Mutating a minibinder against S-adenosylmethionine decarboxylase

The target is S-adenosylmethionine decarboxylase, with this sequence: MKNIAPEIFRQRLMVEGFYTITVTREKLDTYLRELAQHLELKIYGDPIIFSPASGMGKEENQGFDAFVPLIDSGISAYVWSAHKFFSIVIYTCKGFDEGKAIAYTKDFFKTTVDVEMMSF

The starting minibinder has this sequence: SLLDRDYRLVGPSEQEGPNGKRIFQVKAERRDDPSVKRSKVWTAATEEERAAARARMLALADELRRRQ

Folding the sequences together gives this model.
Amino acid sequence: MKNIAPEIFRQRLMVEGFYTITVTREKLDTYLRELAQHLELKIYGDPIIFSPASGMGKEENQGFDAFVPLIDSGISAYVWSAHKFFSIVIYTCKGFDEGKAIAYTKDFFKTTVDVEMMSF
Amino acid sequence: SLLDRDYRLVGPSEQEGPNGKRIFQVKAERRDDPSVKRSKVWTAATEEERAAARARMLALADELRRRQ
């Protein structure tokens, strides 16, 4: 990917895989907060979690679209409940440890099939 | 995957991680665009698990070196 703005620091990590736990709104809120904490990234506001099929608060055979704003950018998370699939993007203008991000994500979601990741 | 011929080794590494686990990692970058990177990560808590994870990390790193 061409870096068209080399003077602006950006670190971007995508991690995706299949979870084995039950993912609820509360679990996803906890994940986003704890992930940010482990990466030493400060949260700017509470996680925003939306479940499109039910509107607010219902988690039937749906998924989640989630975002936690950080002082230095944000973390997005997407969950497909029927497939037990997650995909997250960490986008920062402050450096973070990608190994810790991947490790924590695997541990939290109790993945058994290896995750896929790419930084770009 | 990291074993794709399009990737070359940046290096294996270890570090302490959360929840009493050690993190073992192999990182690689695309040959035609080094800004694109992939990694394989193992975590391990017990000494036996750590020895196994380290062995897997080193074996993958050796495989990638052979492809350079």
């Amino acid at each position: 990917m061409k870096n068209i703005a080399p003077e602006i620091f950006r670190q971007r990590l995508m991690v995706e895989g299949f979870y084995t736990i039950t993912v609820t709104r509360e679990k996803l809120d906890t994940y986003l907060r704890e992930l940010a904490q482990h990466l030493e990234l400060k949260i700017y506001g509470d996680p925003i979690i939306f479940s499109p099929a039910s509107g607010m608060g219902k988690e039937e055979n749906q998924g989640f679209d989630a975002f936690v704003p950080l002082i230095d950018s944000g973390i997005s998370a997407y969950v497909w409940s029927a497939h037990k699939f997650f995909s997250i993007v960490i986008y920062t203008c402050k450096g973070f440890d990608e190994g810790k991000a991947i490790a924590y994500t695997k541990d939290f979601f109790k993945t058994t099939v290896d995750v896929e990741m790419m930084s770009f | 995957s990291l074993l794709d011929r399009d990737y070359r080794l940046v290096g294996p590494s270890e570090q302490e991680g959360p929840n009493g686990k050690r993190i073992f990692q192999v990182k690689a970058e695309r040959r035609d665009d080094p800004s694109v990177k992939r990694s394989k990560v193992w975590t391990a808590a017990t000494e036996e698990e750590r020895a196994a994870a380290r062995a897997r990390m080193l074996a993958l790193a050796d495989e990638l070196r052979r492809r350079q």

Nothing here rests on measurement; every structure and every outcome is a computed prediction.

1. The first trial changes the binder's aspartate 33 to serine. Asp33 sits in a loop and hydrogen-bonds to the backbone of the target's Met1. Judged against the starting design, the mutation confers greatly diminished predicted binding. The variant has no reliable placement on the target, so its contacts cannot be read. Serine is shorter and uncharged, and may leave the target's N-terminus without a partner. The starting design remains the current lead.

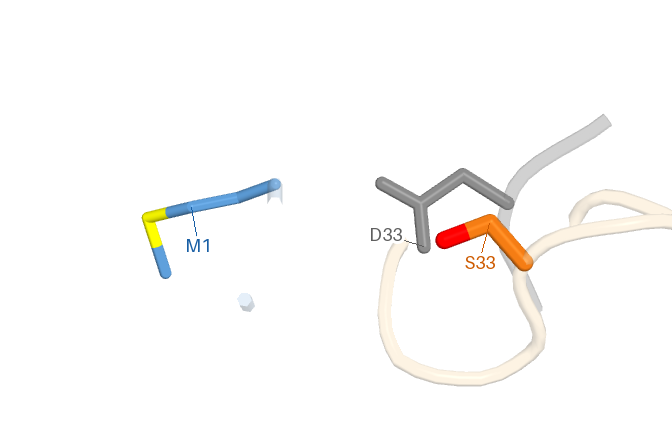
Aspartate 33 to serine, laid onto the earlier design's pose beside the target's Met1, with the old side chain gray, the new one orange and target residues blue. The close-ups each come from a single predicted structure, whose polar contacts are dashed; the text goes by what most predictions agree on, which may be fewer bonds.

2. In the binder's second strand, glutamine 25 goes to aspartate. Gln25 only grazes Gly99, in a target helix. Carrying this mutation, the binder is expected to attach much less firmly, and the lead stays as it is. No trustworthy complex emerges. So faint a contact does not explain the loss, though aspartate is a poor strand former and might unsettle the binder's own sheet.

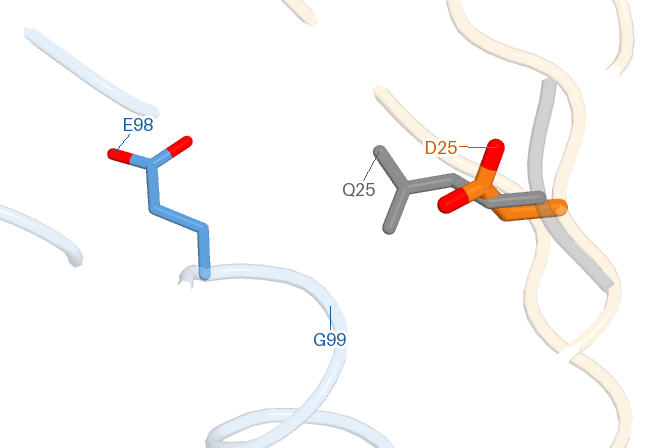
Glutamine 25 to aspartate, with the target's Glu98 and Gly99.

3. The binder's serine 35, a loop residue that brushes the target's Met1, Ser119 and Phe120, goes to aspartate. Once this is done, the binder is predicted to grip about as tightly as the current lead. Asp35 still skims Ser119 and Phe120 but forms no bond to the target, which is probably why the added charge makes little difference. The mutation is not kept.

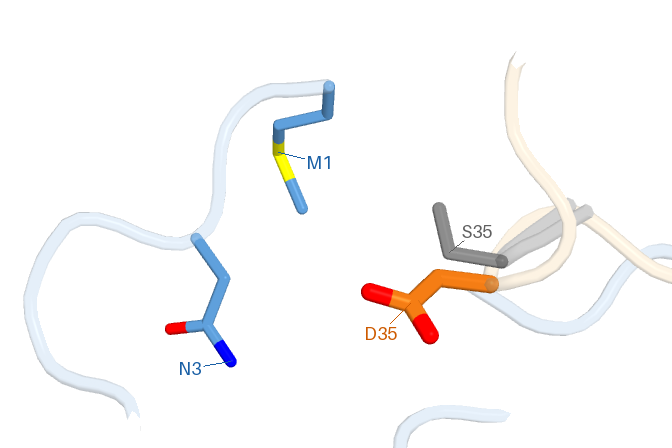
Serine 35 to aspartate, with the target's Met1 and Asn3.

4. This trial pairs proline 18 to aspartate with lysine 40 to histidine. Pro18, in the binder's first strand, rests against the target's His38, while Lys40, in the third, lies against the target's Asp114 and forms a salt bridge with it. Predicted affinity for the pair is compromised, and neither is kept. The docking is too uncertain to show new contacts. A nonpolar ring and a full positive charge are both given up, and either could be responsible.

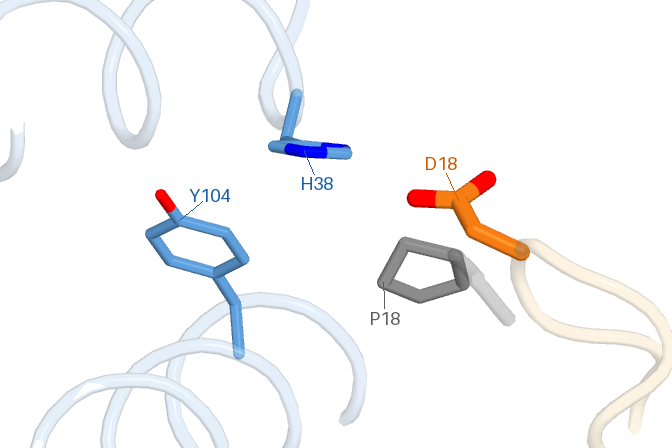
Proline 18 to aspartate, with the target's His38 and Tyr104.

5. Next the binder's proline 18 goes to glutamine, alone, replacing the ring that leans on the target's His38. In all likelihood this leaves the binder binding far less tightly, according to the prediction, and the lead is unchanged. Again there is no dependable pose. Both polar replacements fare poorly, so I suspect the site needs proline's compact nonpolar surface, its restraint on the backbone, or both.

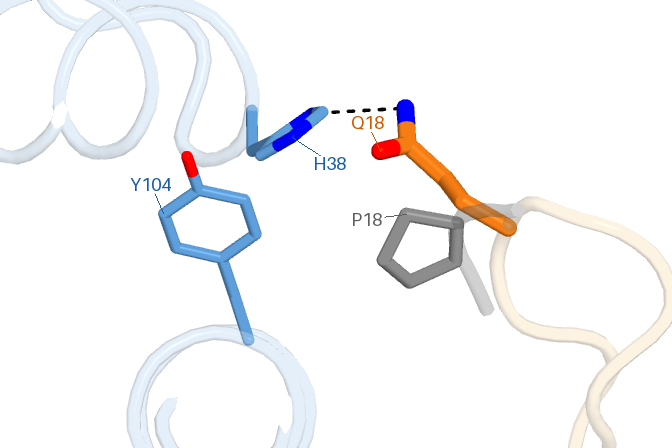
Proline 18 to glutamine, with the target's His38 and Tyr104.

6. In the binder's third strand, lysine 37 goes to arginine. Lys37 pairs with the target's strand through a main-chain hydrogen bond to Ser119. Here the mutation raises predicted binding. Arg37 preserves that pairing, lies against Ser119 with a further hydrogen bond to it, and forms a salt bridge with the target's Glu98. The charge is the same, so the gain probably comes from the guanidinium group's longer reach and extra hydrogen-bond donors. This variant becomes the current lead.

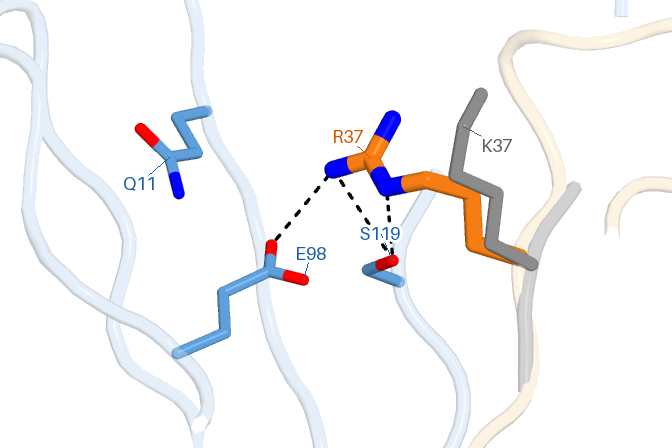
Lysine 37 to arginine, with the target's Gln11, Glu98 and Ser119.

7. The binder's valine 36, a loop residue nestled against the target's Met118, goes to isoleucine. Set against the current lead, the mutation confers essentially no change in computed binding. Ile36 meets the same methionine and finds no new partner. Either branched hydrophobic side chain seems to serve, and the lead keeps valine.

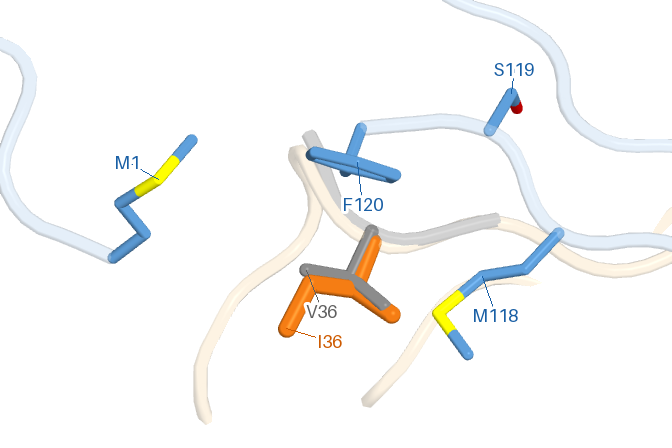
Valine 36 to isoleucine, with the target's Met1, Met118, Ser119 and Phe120.

8. Now the binder's lysine 40 goes to isoleucine, at the position that packs and pairs its charge with the target's Asp114. With this mutation, the binder is predicted to attach much less firmly. Ile40 hardly reaches Asp114, the salt bridge is gone, and farther away the binder's Gln15 stops packing against the target's Lys100. Isoleucine suits a strand but offers a carboxylate nothing, so the lost ion pair is the likely cause. Lys40 stays.

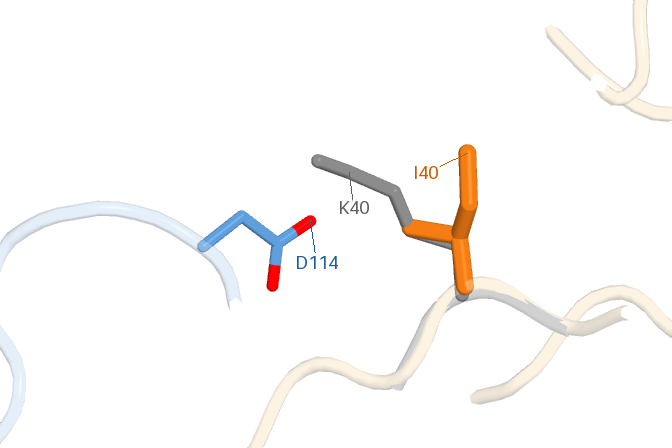
Lysine 40 to isoleucine, with the target's Asp114.

9. Two mutations fall in the binder's third strand, arginine 38 to glutamate and valine 41 to serine. In the current lead Arg38 lies against the target's Met118, while Val41 sits on the helical Ile102 and Ala103 and makes a backbone hydrogen bond to Lys106. Once both are made, the modelled grip is far looser than the lead's, and the pair is dropped. No convincing complex is found. Glutamate reverses a charge near the target's Glu116, and serine strips nonpolar surface from the helix contact. Both are plausible causes, and this trial cannot separate them.

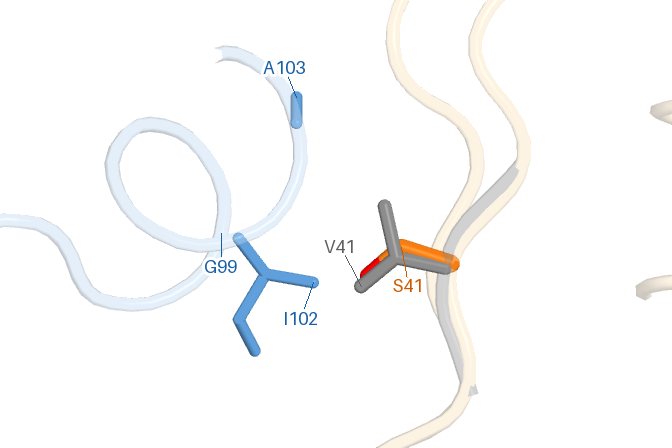
Valine 41 to serine, laid onto the earlier design's pose, with the target's Gly99, Ile102 and Ala103.

10. In the binder's first strand, glutamine 15 goes to arginine. Gln15 hydrogen-bonds to the target's Asp97 and packs against its Lys100. Predicted affinity for this mutation is improved. Arg15 forms a salt bridge with Asp97 and gives up the Lys100 contact. Elsewhere, the binder's Ser39 settles against the target's Met117, and its Ile23 comes off the target's Gly99. Turning a neutral hydrogen bond into an ion pair probably outweighs the packing lost. The new lead carries both Arg15 and Arg37.

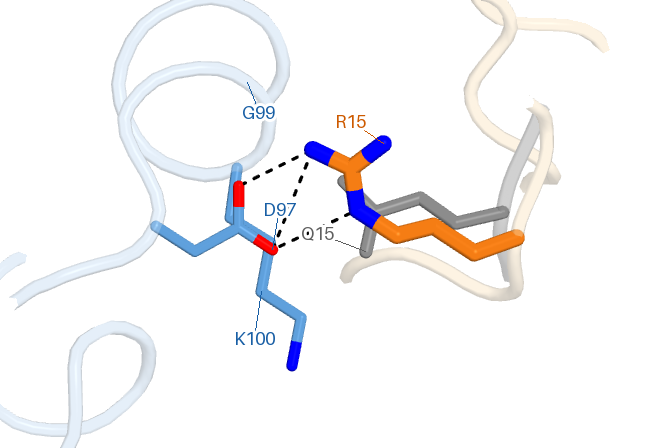
Glutamine 15 to arginine, with the target's Asp97, Gly99 and Lys100.

11. The binder's serine 39, in the third strand and touching the target's Met117, goes to isoleucine. The prediction is that this probably leaves the binder binding about as tightly as before. Ile39 fits against the target's Glu98 and Ile102 as well as Met117, but two hydrogen bonds to the target's backbone disappear, from the binder's Asp33 to Met1 and from its Arg38 to Met117. The extra packing and the lost bonds may simply cancel. Serine is retained.

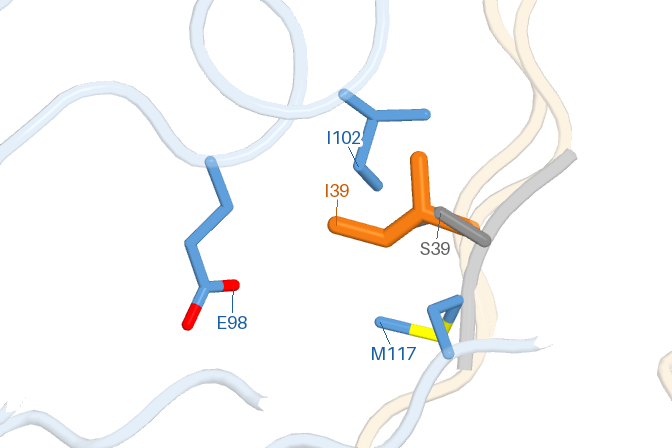
Serine 39 to isoleucine, with the target's Glu98, Ile102 and Met117.

12. One binder loop takes two mutations, aspartate 33 to glutamate and serine 35 to arginine. Asp33 holds the hydrogen bond to the backbone of the target's Met1, and Ser35 lightly touches its Ser119 and Phe120. Here the pair raises computed binding. Glu33 only brushes Met1, but Arg35 now bonds to that backbone and lies against the target's Asn3, despite coming close to the like charges of its Arg10 and Arg12. The hold on the N-terminus appears to pass from one residue to the other, with some packing added. Neither mutation is tested alone, so the credit belongs to the pair, and both enter the current lead.

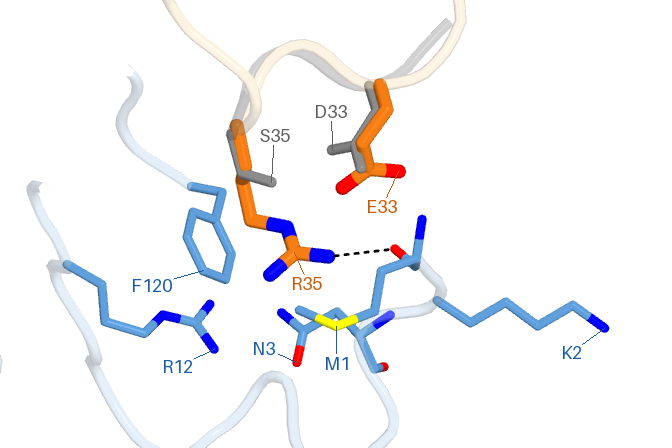
Serine 35 to arginine and aspartate 33 to glutamate, with the target's Met1, Lys2, Asn3, Arg12 and Phe120.

13. In the loop between the binder's first two strands, asparagine 19 goes to leucine. Asn19 hydrogen-bonds to Asp107 on the target helix. Compared with the current lead, the mutation confers sharply diminished predicted binding, and it is set aside. The variant cannot be placed with any certainty. Leucine has no side-chain donor for that carboxylate, and it may also suit a tight turn less well than asparagine does.

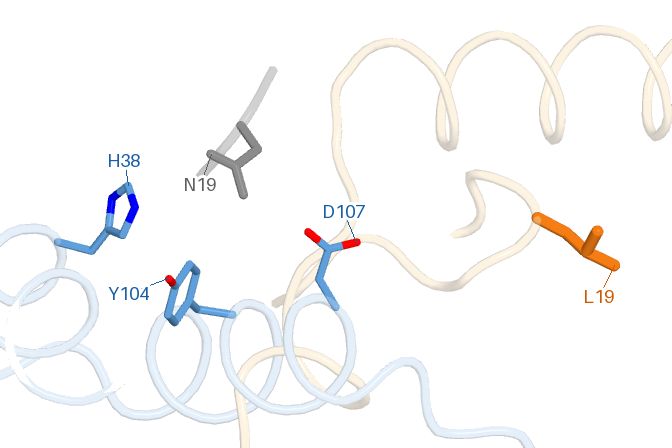
Asparagine 19 to leucine, laid onto the earlier design's pose, with the target's His38, Tyr104 and Asp107.

14. The binder's lysine 40, salt-bridged to the target's Asp114, goes to histidine, this time alone. Carrying this mutation, the binder is expected to attach far less firmly. His40 still lies against Asp114 but makes no salt bridge. The binder's Arg38 gains one with the target's Glu116, while its Pro18 loses contact with the target's Lys100. Histidine is shorter than lysine and mostly neutral, and together with the isoleucine result this suggests that position 40 needs a positive charge that reaches Asp114. The lead keeps its lysine.

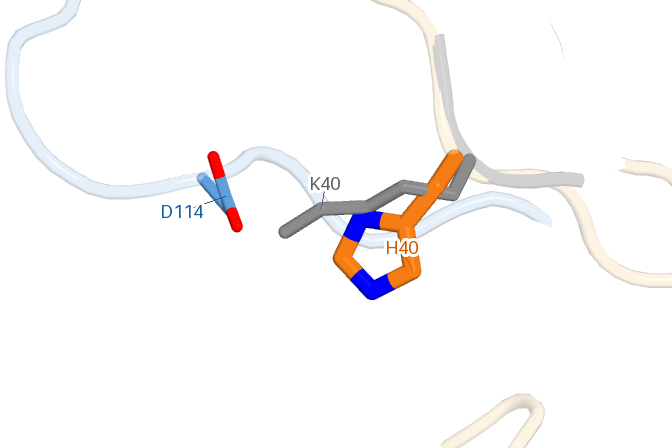
Lysine 40 to histidine, with the target's Asp114.

15. The binder's glutamine 25, with its glancing contact to the target's Gly99, goes to arginine. Once this mutation is made, the predicted grip is much looser than the current lead's, so Gln25 stays. No credible pose results. Since both an acid and a base fare badly, simple repulsion from the target's nearby Glu98 cannot be the whole story. The position may dislike charge or help shape the binder, but the contacts do not say.

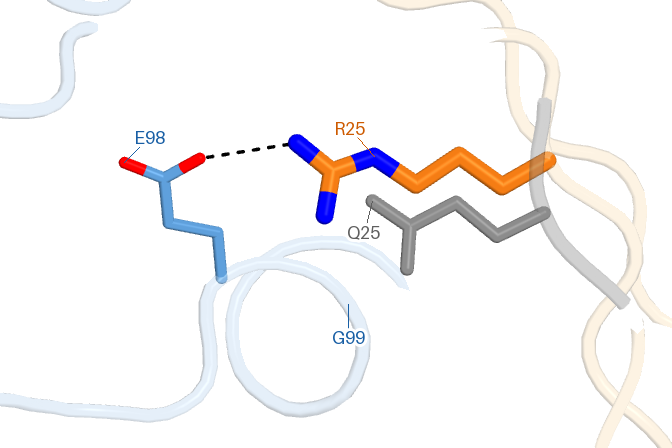
Glutamine 25 to arginine, with the target's Glu98 and Gly99.

16. This trial combines isoleucine 23 to asparagine with arginine 37 to lysine. Ile23, in the binder's second strand, rests on the target's Lys100 and Ala103, and Arg37 engages the target's Glu98 and Ser119. Predicted affinity for the combination is severely compromised, and the lead is unchanged. Asn23 trades its packing for a hydrogen bond to the backbone of the target's Gly99, and Lys37 retains only the main-chain bond to Ser119. The binder also loses the Arg15 salt bridge to the target's Asp97, and the links from its Asn19 and Lys21 to the target's Asp107. Trial 6 suggests that the return to lysine costs something, and losing the hydrophobic contact may loosen the hold along the helix, but the shares are unknown.

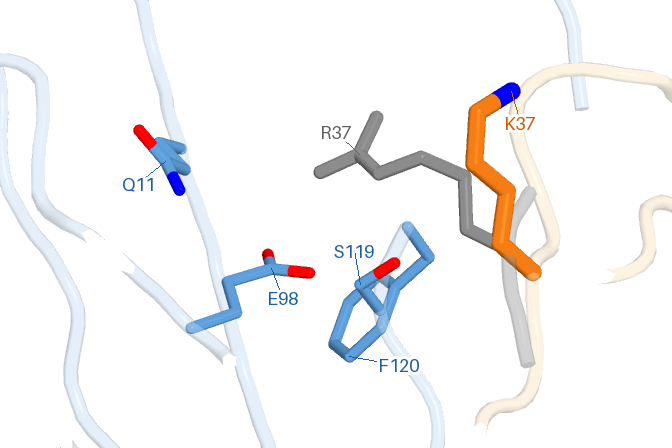
Arginine 37 to lysine, with the target's Gln11, Glu98, Ser119 and Phe120.

The best design overall is the lead from trial 12, which carries glutamine 15 to arginine, aspartate 33 to glutamate, serine 35 to arginine and lysine 37 to arginine. It is predicted to bind far better than the starting design, through a confidently modelled interface.

Its sequence is: SLLDRDYRLVGPSEREGPNGKRIFQVKAERRDEPRVRRSKVWTAATEEERAAARARMLALADELRRRQ

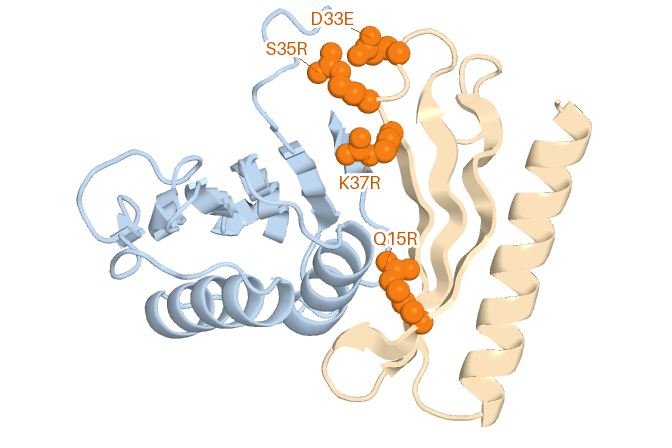
The whole final complex, with the target pale blue, the binder pale orange and the side chains that differ from the start as orange spheres.

The predictions favor a binder that pairs a strand with the target's strand at Ser119, covers the neighboring helix with nonpolar side chains, and meets the surrounding acids with long, positive ones. On the binder, that means arginine at 15 for the target's Asp97, arginine at 37 for its Glu98 and Ser119, and lysine at 40 for its Asp114. The target's Asp107 takes a hydrogen bond from the binder's Asn19 and a salt bridge from its Lys21, though the latter is never mutated.

For packing, the models favor the binder's Pro18 against the target's His38, Lys100 and Tyr104, and valine or isoleucine at 36 against its Met118. The binder's Ile23, Val41 and Thr43 gather around the target's Ala103, and its Arg38 lies along the target's Met117 and Met118, although none of these four is tested alone. At the target's N-terminus, Glu33 together with Arg35 is the preferred loop.

The predictions argue against a neutral residue at binder position 40, polar replacements for Pro18, leucine at 19, serine at 33 on its own, and either charge at 25, however slight its contact looks. Added hydrophobic bulk at 36 or 39 brings no predicted gain.